Target, the putative L,D-transpeptidase YqjB: MRFFLCSIFMMISPIWPLGENPLPGDPYVIVNKRTNELAVILDNKVEGVYSVATGKTDDLTPEGEFSVTVKAENPYYRKKNIEGGSPDNPLGARWIGFDAKGTDGRIYGIHGTNREESVGKFVSNGCIRMHNDEVVHLFQTIPVGTRVLITDDNRSFEEIAIEHKALIKKQDIPIE

Starting nanobody, numbered sequentially rather than by an antibody scheme: EVQLVESGGGLVQAGGSLRLSCVASGIIISINYMAWYRQPPGNERDWVATIFGREIVYADSVKGRFTVSRDNAKNTLYLQMNSLEPEDTATYYCWDRKRKIWGQGTLVTVSS

This is the structural model for those sequences.
């Protein structure tokens, strides 16, 4: 009989019993292609808003809700055999891959850049580019399994986050 | 005028050590995003290491043997090179991302 399973350990992985993802307070990422901005939702608020580069055409950066599946520091750029950490590496400091179009997080991602001036523009081949210092912060903030919404929307990030259950309005917080 | 000045190069036997320095002359700069490169005789420049904020990243060819450090009071970037091999023979350069400038280089010769 295993009567202490709930106490077996605080040392069990940071994943507690799963329910919906996200719940208010959980990390959530929204990319709005209309404005080329990325918002981090955390602790029931819009924690930060960052400029991004997205695809040259609307269809290159897929819309939908995805999960972070792969994270890499100083990723190797295999296409041209450029080491991770080199200033010449076009992926920059971090790779945060997500499962768009049934992929495994090694095709679509949020990453840094070797061309900081490109951030804010519709210039990529589909991935989402961030400034290197900002993608390092994002990488530290969101775990694997964080949901990522990519959308083209005229509403505020607060409104979008409420719809996707990542944020609740103050008047809806239980009073007690 | 801002210049990067490398120093500390010289002749050393295989297995030996050297410490290179890179200092900005003229204007105090923040060491925030800088790199070490090297150019072997007759070859292109190769990346050696990057300092980016608090993060330091090394090329595979030098990992475990070379160490980057900084002294903010002296505005100096260091490259400690241990267990030197003849293949490490090169002119070593520091590079500053913000100003996109190179130092003039310091020659390291590793004899077998």
């Amino acid at each position: 009989m295993r009567f202490f399973l709930c106490s077996i350990f605080m040392m069990i992985s940071p994943i507690w019993p799963l329910g919906e993802n996200p719940l208010p307070g959980d990390p959530y990422v929204i990319v709005n292609k209309r404005t080329n901005e990325l918002a981090v939702i955390l602790d029931n608020k819009v924690e930060g808003v960052y400029s991004v580069a997205t695809g040259k055409t609307d269809d290159l950066t897929p819309e939908g809700e995805f999960s972070v599946t792969v994270k890499a520091e100083n990723p190797y750029y295999r296409k041209k055999n450029i080491e991770g950490g080199s200033p010449d590496n076009p992926l920059g400091a971090r790779w945060i891959g997500f499962d768009a179009k049934g992929t495994d997080g090694r095709i679509y991602g949020i990453h840094g850049t070797n061309r900081e001036e490109s951030v804010g523009k519709f210039v990529s081949n589909g991935c989402i580019r961030m400034h290197n210092d900002e993608v390092v912060h994002l990488f530290q903030t969101i775990p694997v399994g964080t949901r990522v919404l990519i959308t083209d929307d005229n509403r505020s990030f607060e409104e979008i986050a409420i719809e996707h259950k990542a944020l609740i309005k103050k008047q809806d917080i239980p009073i007690e | 005028e801002v210049q990067l000045v490398e120093s500390g190069g010289g002749l050393v036997q295989a297995g030996g050590s050297l410490r290179l320095s890179c200092v900005a002359s003229g204007i105090i700069i923040s060491i925030n995003y800088m790199a070490w490169y090297r150019q072997p005789p007759g070859n292109e420049r190769d990346w050696v290491a990057t300092i980016f904020g608090r993060e330091i990243v090394y090329a595979d060819s030098v990992k475990g043997r070379f160490t980057v450090s900084r002294d903010n009071a002296k505005n100096t970037l260091y490259l400690q090179m241990n267990s030197l091999e003849p293949e490490d023979t090169a002119t070593y350069y520091c590079w500053d991302r913000k100003r996109k400038i190179w130092g003039q280089g310091t020659l390291v010769t590793v004899s077998s």

All structures here are predicted, and each outcome reflects how a model rates that variant's interface, not a measurement.

## Trial 1

What happens when the nanobody takes Y33->W in CDR1 and A59->V in CDR2?

It ranks far worse than the start, which remains the running best. Binder Y33 originally rests against target P87, while binder A59 only grazes target E83. Both replacements are bulkier and may crowd this target loop, but the model cannot place the variant reliably, and neither swap can be blamed alone.

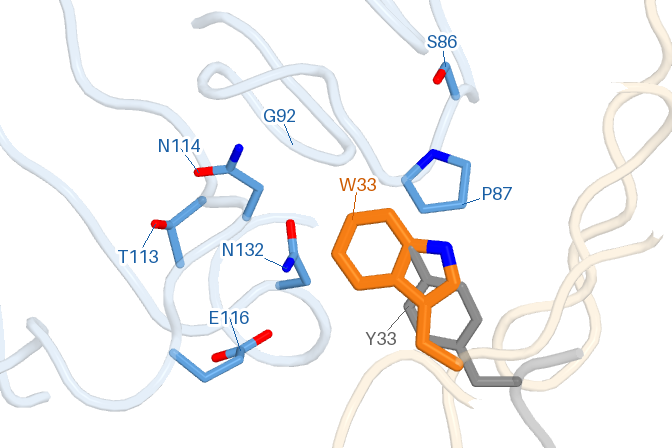
Y33->W, with the old side chain in gray, the new one in orange and target residues, including P87 and N132, in blue. The close-ups each come from a single predicted structure, whose polar contacts are dashed; the discussion ignores those that don't recur across predictions.

## Trial 2

How does V57->S in CDR2 fare on its own?

The variant ranks far worse. The valine lies against target N74 and G85, and with serine the binding arrangement becomes uncertain. A smaller, polar side chain probably cannot supply the same nonpolar packing.

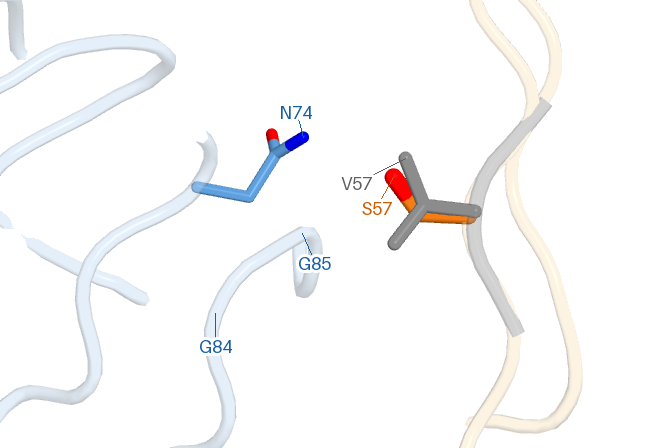
V57->S, overlaid on the earlier design's pose, with target N74, G84 and G85.

## Trial 3

What comes of pairing A35->F in CDR1 with T50->E in CDR2?

Together they rank far worse. Binder A35 sits against target P87, and binder T50 hydrogen-bonds to the backbone of target G85. No dependable complex emerges after the swaps. Phenylalanine may be too large for alanine's space, or the longer, charged glutamate may be unable to keep the hydrogen bond.

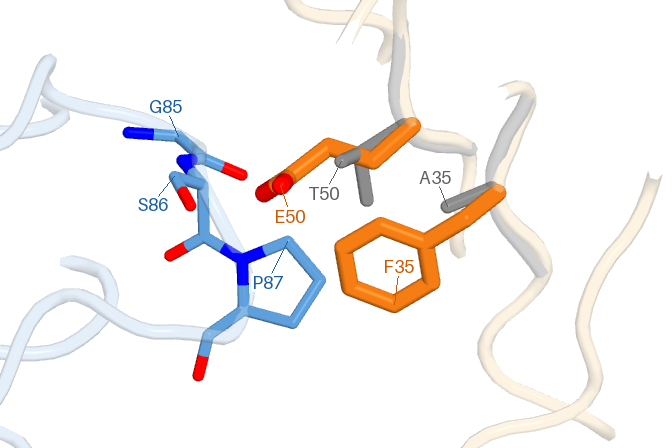
T50->E and A35->F, overlaid on the earlier pose, with target G85, S86 and P87.

## Trial 4

Where do F52->W in CDR2 and R97->L in CDR3 leave the design?

Its rank is about level, and neither swap is kept. Tryptophan retains phenylalanine's contacts with target N132 and D133 and also reaches V136. Leucine gives up arginine's salt bridge to target E116 and meets P87 instead, while binder V57 loses target N74. Both swaps may be tolerated, or their effects may cancel.

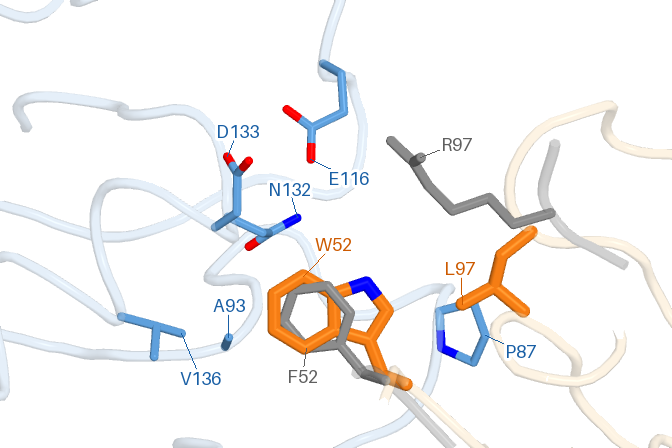
F52->W and R97->L with target P87, E116, N132, D133 and V136.

## Trial 5

What is the effect of A35->N with F52->L?

The pair ranks far worse, and its position on the target is unresolved. Asparagine puts a larger, polar group where alanine met the nonpolar ring of target P87. Leucine removes the flat aromatic face that lay on target N132 and D133. Either could be responsible.

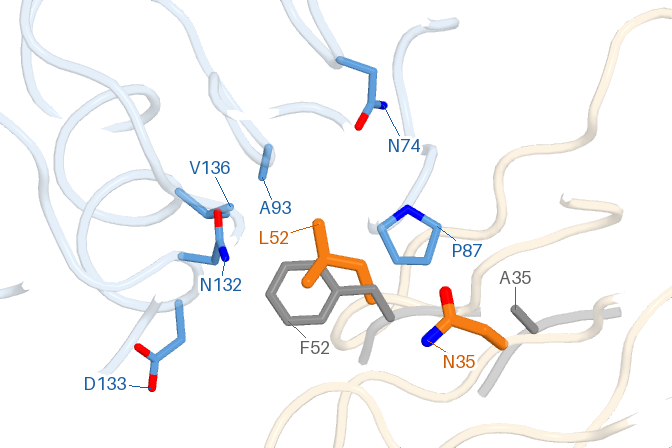
F52->L and A35->N with target P87, N132 and D133.

## Trial 6

How does the design respond to G53->R in CDR2?

It ranks far worse. Binder G53 has no consistent contact with the target, and the arginine variant cannot be placed with confidence, so contacts do not explain the result. The loop may need glycine's backbone freedom or lack room for a long side chain.

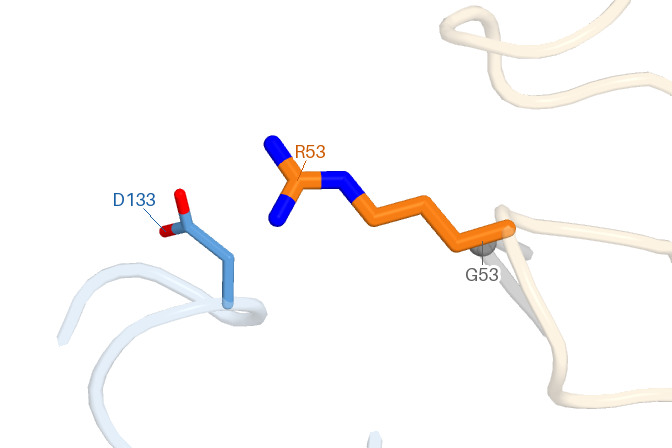
G53->R, overlaid on the earlier pose, with target D133.

## Trial 7

What does the single swap R97->H do?

This design ranks far better and becomes the running best. Arginine's salt bridge with target E116 gives way to light histidine contacts with target P87, N114, E116 and N132. Elsewhere, binder framework residue Y37 gains a hydrogen bond to target D88, and binder V57 loses target N74.

Histidine's own contacts are slight, so the benefit may be indirect: a shorter side chain could let the nanobody settle differently against the target loop. A salt bridge, then, is not always worth keeping.

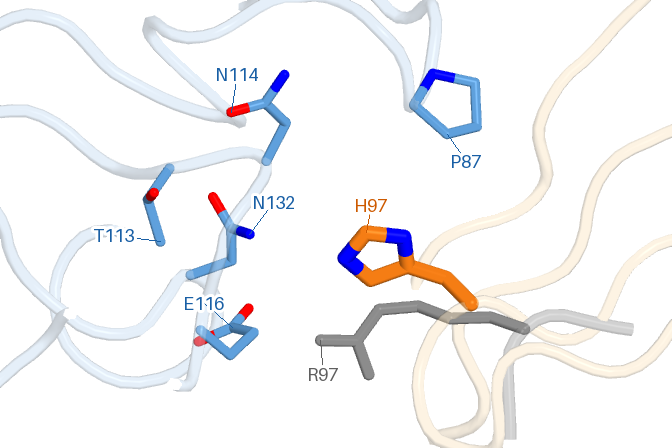
R97->H with target P87, N114, E116 and N132.

## Trial 8

With H97 carried forward, how do A35->L and F52->Y fare?

They rank far worse than the running best and yield no trustworthy complex. Before the swaps, binder A35 touches target P87, and binder F52 lies against target A93, N132 and V136. Leucine may crowd the proline, or tyrosine's added hydroxyl may be buried without a partner.

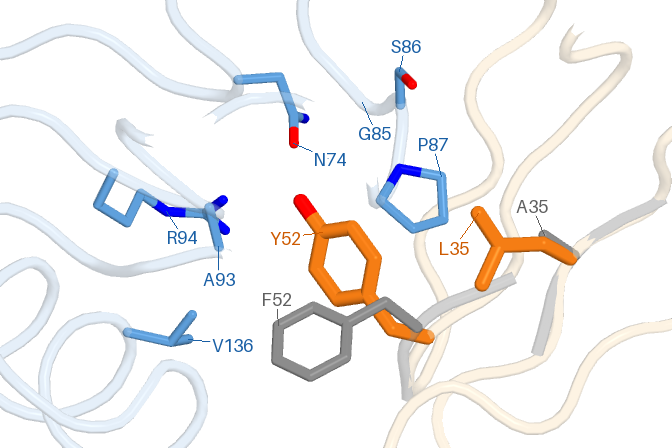
F52->Y and A35->L, overlaid on the earlier pose, with target P87, A93 and V136.

## Trial 9

What follows from Y33->E alone?

The result ranks far worse. Tyrosine only brushes target P87 and N132, but glutamate holds no lasting contact at all, and binder F52 loses target A93. The tyrosine may help support neighbouring side chains, a role its light contacts would not reveal.

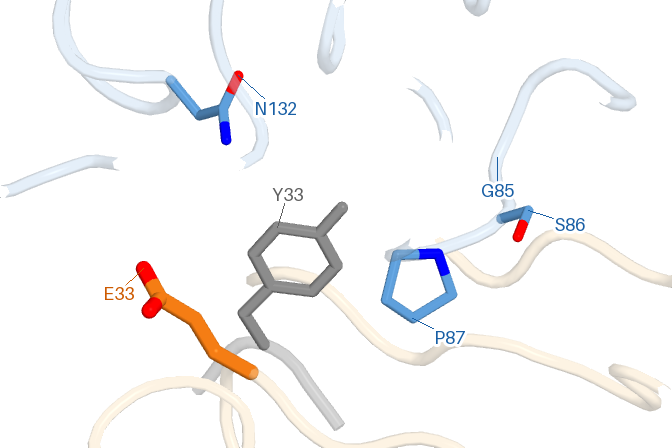
Y33->E with target G85, S86, P87 and N132.

## Trial 10

How does Y33->N perform alongside E55->L in CDR2?

This combination ranks far worse, with no clear binding mode. Binder E55, although near the like-charged target E73, hydrogen-bonds to target N74 and forms a salt bridge with R94 on a target strand. Leucine can make neither bond. That is a plausible cost, but the tyrosine beside target P87 disappears too.

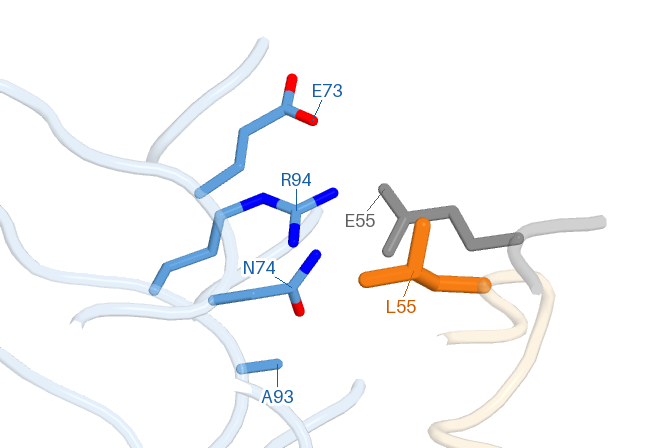
E55->L with target E73, N74, A93 and R94.

## Trial 11

And if E55->L comes with F52->R instead?

Again the variant ranks far worse, and its placement is uncertain. Besides losing glutamate's bonds to target N74 and R94, it puts a flexible, charged side chain where phenylalanine met target A93, N132 and V136. That partly nonpolar patch may suit arginine poorly, though the two effects cannot be separated.

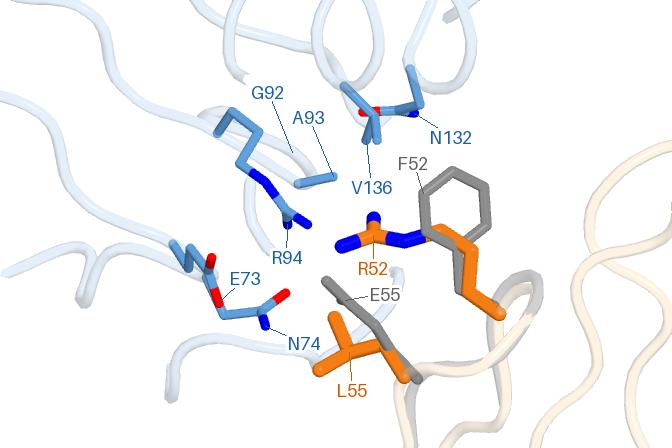
F52->R and E55->L, overlaid on the earlier pose, with target N74, A93, R94 and V136.

## Trial 12

What does F52->K do by itself?

It ranks far worse, and this time position 52 is isolated. The ring's contacts with target A93, N132 and V136 give way to an unreliable complex. Lysine could in principle pair with nearby target D133, but that possibility apparently does not make up for the lost aromatic packing.

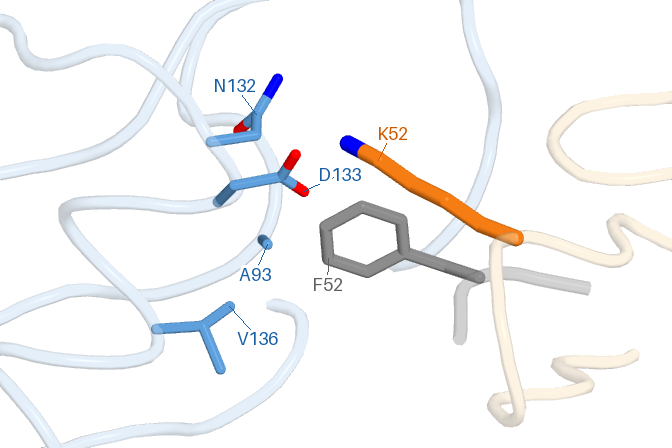
F52->K with target A93, N132, D133 and V136.

## Trial 13

Where does a variant with Y33->Q and T50->V rank?

Far worse than the running best, and the model finds no convincing fit. Valine resembles threonine in shape but lacks its hydroxyl, the likely source of the hydrogen bond to the backbone of target G85. Glutamine also removes the ring beside target P87 and N132, so the hydroxyl's importance remains an inference.

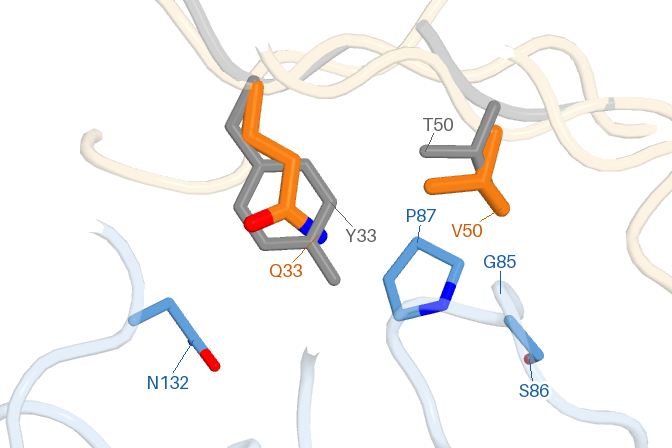
Y33->Q and T50->V, overlaid on the earlier pose, with target G85, P87 and N132.

## Trial 14

What results from two CDR2 swaps, E55->D and A59->V?

The design ranks far worse and has no well-defined pose. Aspartate keeps glutamate's charge but is one carbon shorter, so it may fall short of target N74 and R94. Valine adds bulk beside target E83 and also appears in the first trial, so it could equally be the cause.

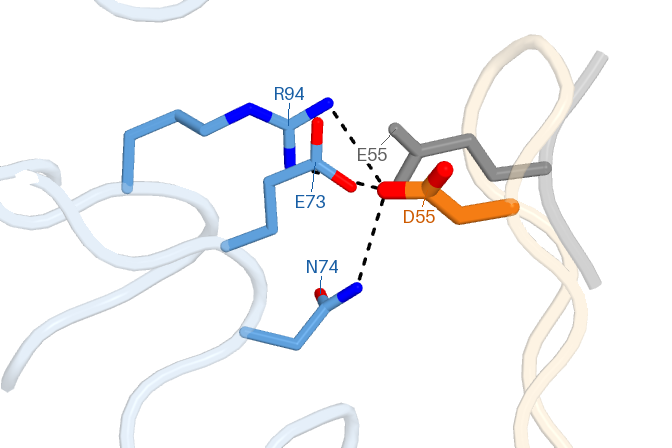
E55->D with target E73, N74 and R94.

## Trial 15

How do W95->Y and H97->V, both in CDR3, change things?

The pair ranks better, and both swaps enter the running best. Tryptophan at 95 lay against target P87, whereas tyrosine makes no persistent contact. Valine at 97 now meets that proline, replacing histidine's scattered light touches, and binder F52 loses target V136.

A compact nonpolar side chain suits a proline ring, so valine may be taking over tryptophan's role. Neither swap is tested alone, however, and the credit belongs to the pair.

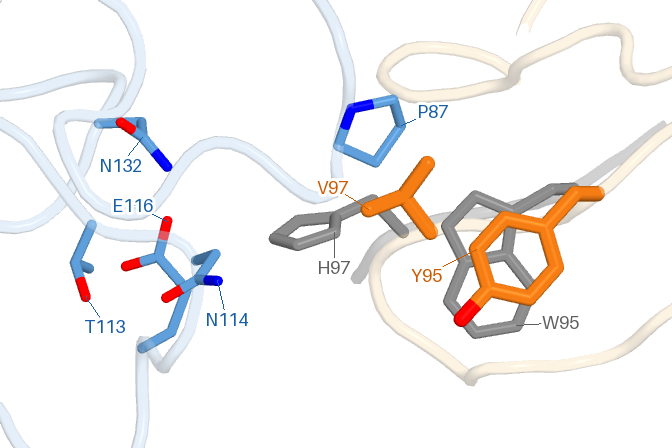
H97->V and W95->Y with target P87, N114, E116 and N132.

## Trial 16

With Y95 and V97 in place, what does Y33->V do?

It ranks worse. Tyrosine's faint contacts with target P87 and N132 vanish, and binder A35 also loses its hold on the proline. As with glutamate here, a contact elsewhere suffers, which again suggests that tyrosine supports the surrounding interface.

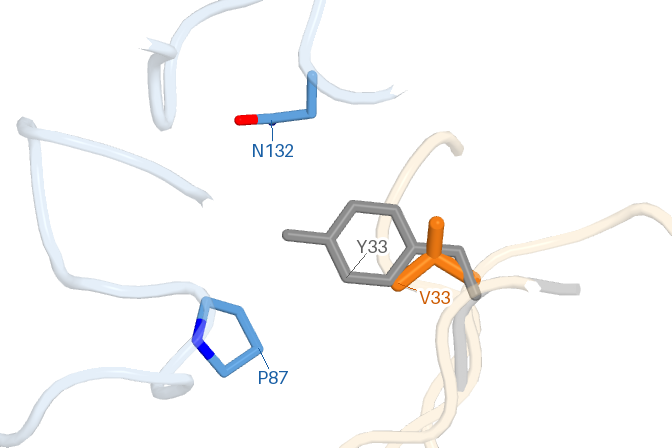
Y33->V with target P87 and N132.

## Trial 17

What happens with F52->H and E55->Y?

The variant ranks far worse. Histidine keeps phenylalanine's contacts with target N132 and D133 and adds a hydrogen bond to D133, but loses A93. Tyrosine lies against target V136 in place of glutamate's bonds to target N74 and R94. Binder D60 also loses its backbone hydrogen bond to target E83. The new contacts apparently do not repay these losses.

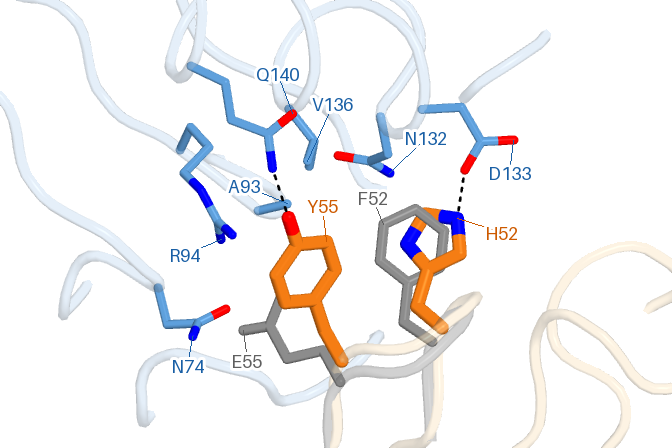
F52->H and E55->Y with target N74, R94, N132, D133 and V136.

## What the target wants

The best design overall comes from trial 15. It differs from the start by W95->Y and R97->V, the latter reached through histidine, and ranks far better, with a confidently predicted interface.

Final nanobody: EVQLVESGGGLVQAGGSLRLSCVASGIIISINYMAWYRQPPGNERDWVATIFGREIVYADSVKGRFTVSRDNAKNTLYLQMNSLEPEDTATYYCYDVKRKIWGQGTLVTVSS

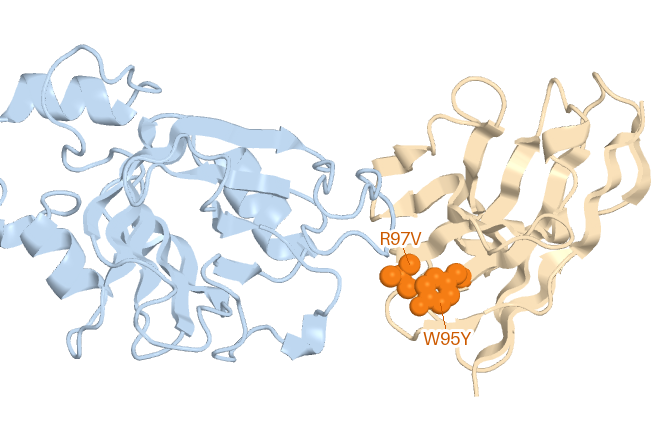
The whole final complex, with the target in pale blue, the binder in pale orange and the changed binder side chains, Y95 and V97, as orange spheres.

The predictions favor a binder that wraps the target loop from E83 to D88. Binder A35, Y37, W47 and V97 surround target P87 with small nonpolar and aromatic side chains, and framework residue W47 also covers target E83, G85 and S86. Hydrogen bonds secure the loop: binder Y37 to target D88, binder T50 to the backbone of target G85, and a backbone bond between binder D60 and target E83. Nonpolar V57 on the binder, beside target G85, is strongly preferred to serine.

Next to this loop, the predictions favor an aromatic ring at binder position 52, against target A93 and the helical N132 and D133. Phenylalanine serves, and tryptophan may too. They also favor glutamate at binder position 55, reaching target N74 and R94, although it is only ever replaced in paired swaps. At binder position 97, histidine ranks well above arginine, and valine together with Y95 ranks higher still.

Single swaps argue against putting glutamate or valine at binder position 33, lysine at 52, arginine at 53 or serine at 57. Paired swaps warn, less certainly, against enlarging binder A35 or A59 and against replacing T50 or E55. Binder Y33 and G53 show that a residue with little direct contact can still matter to predicted binding.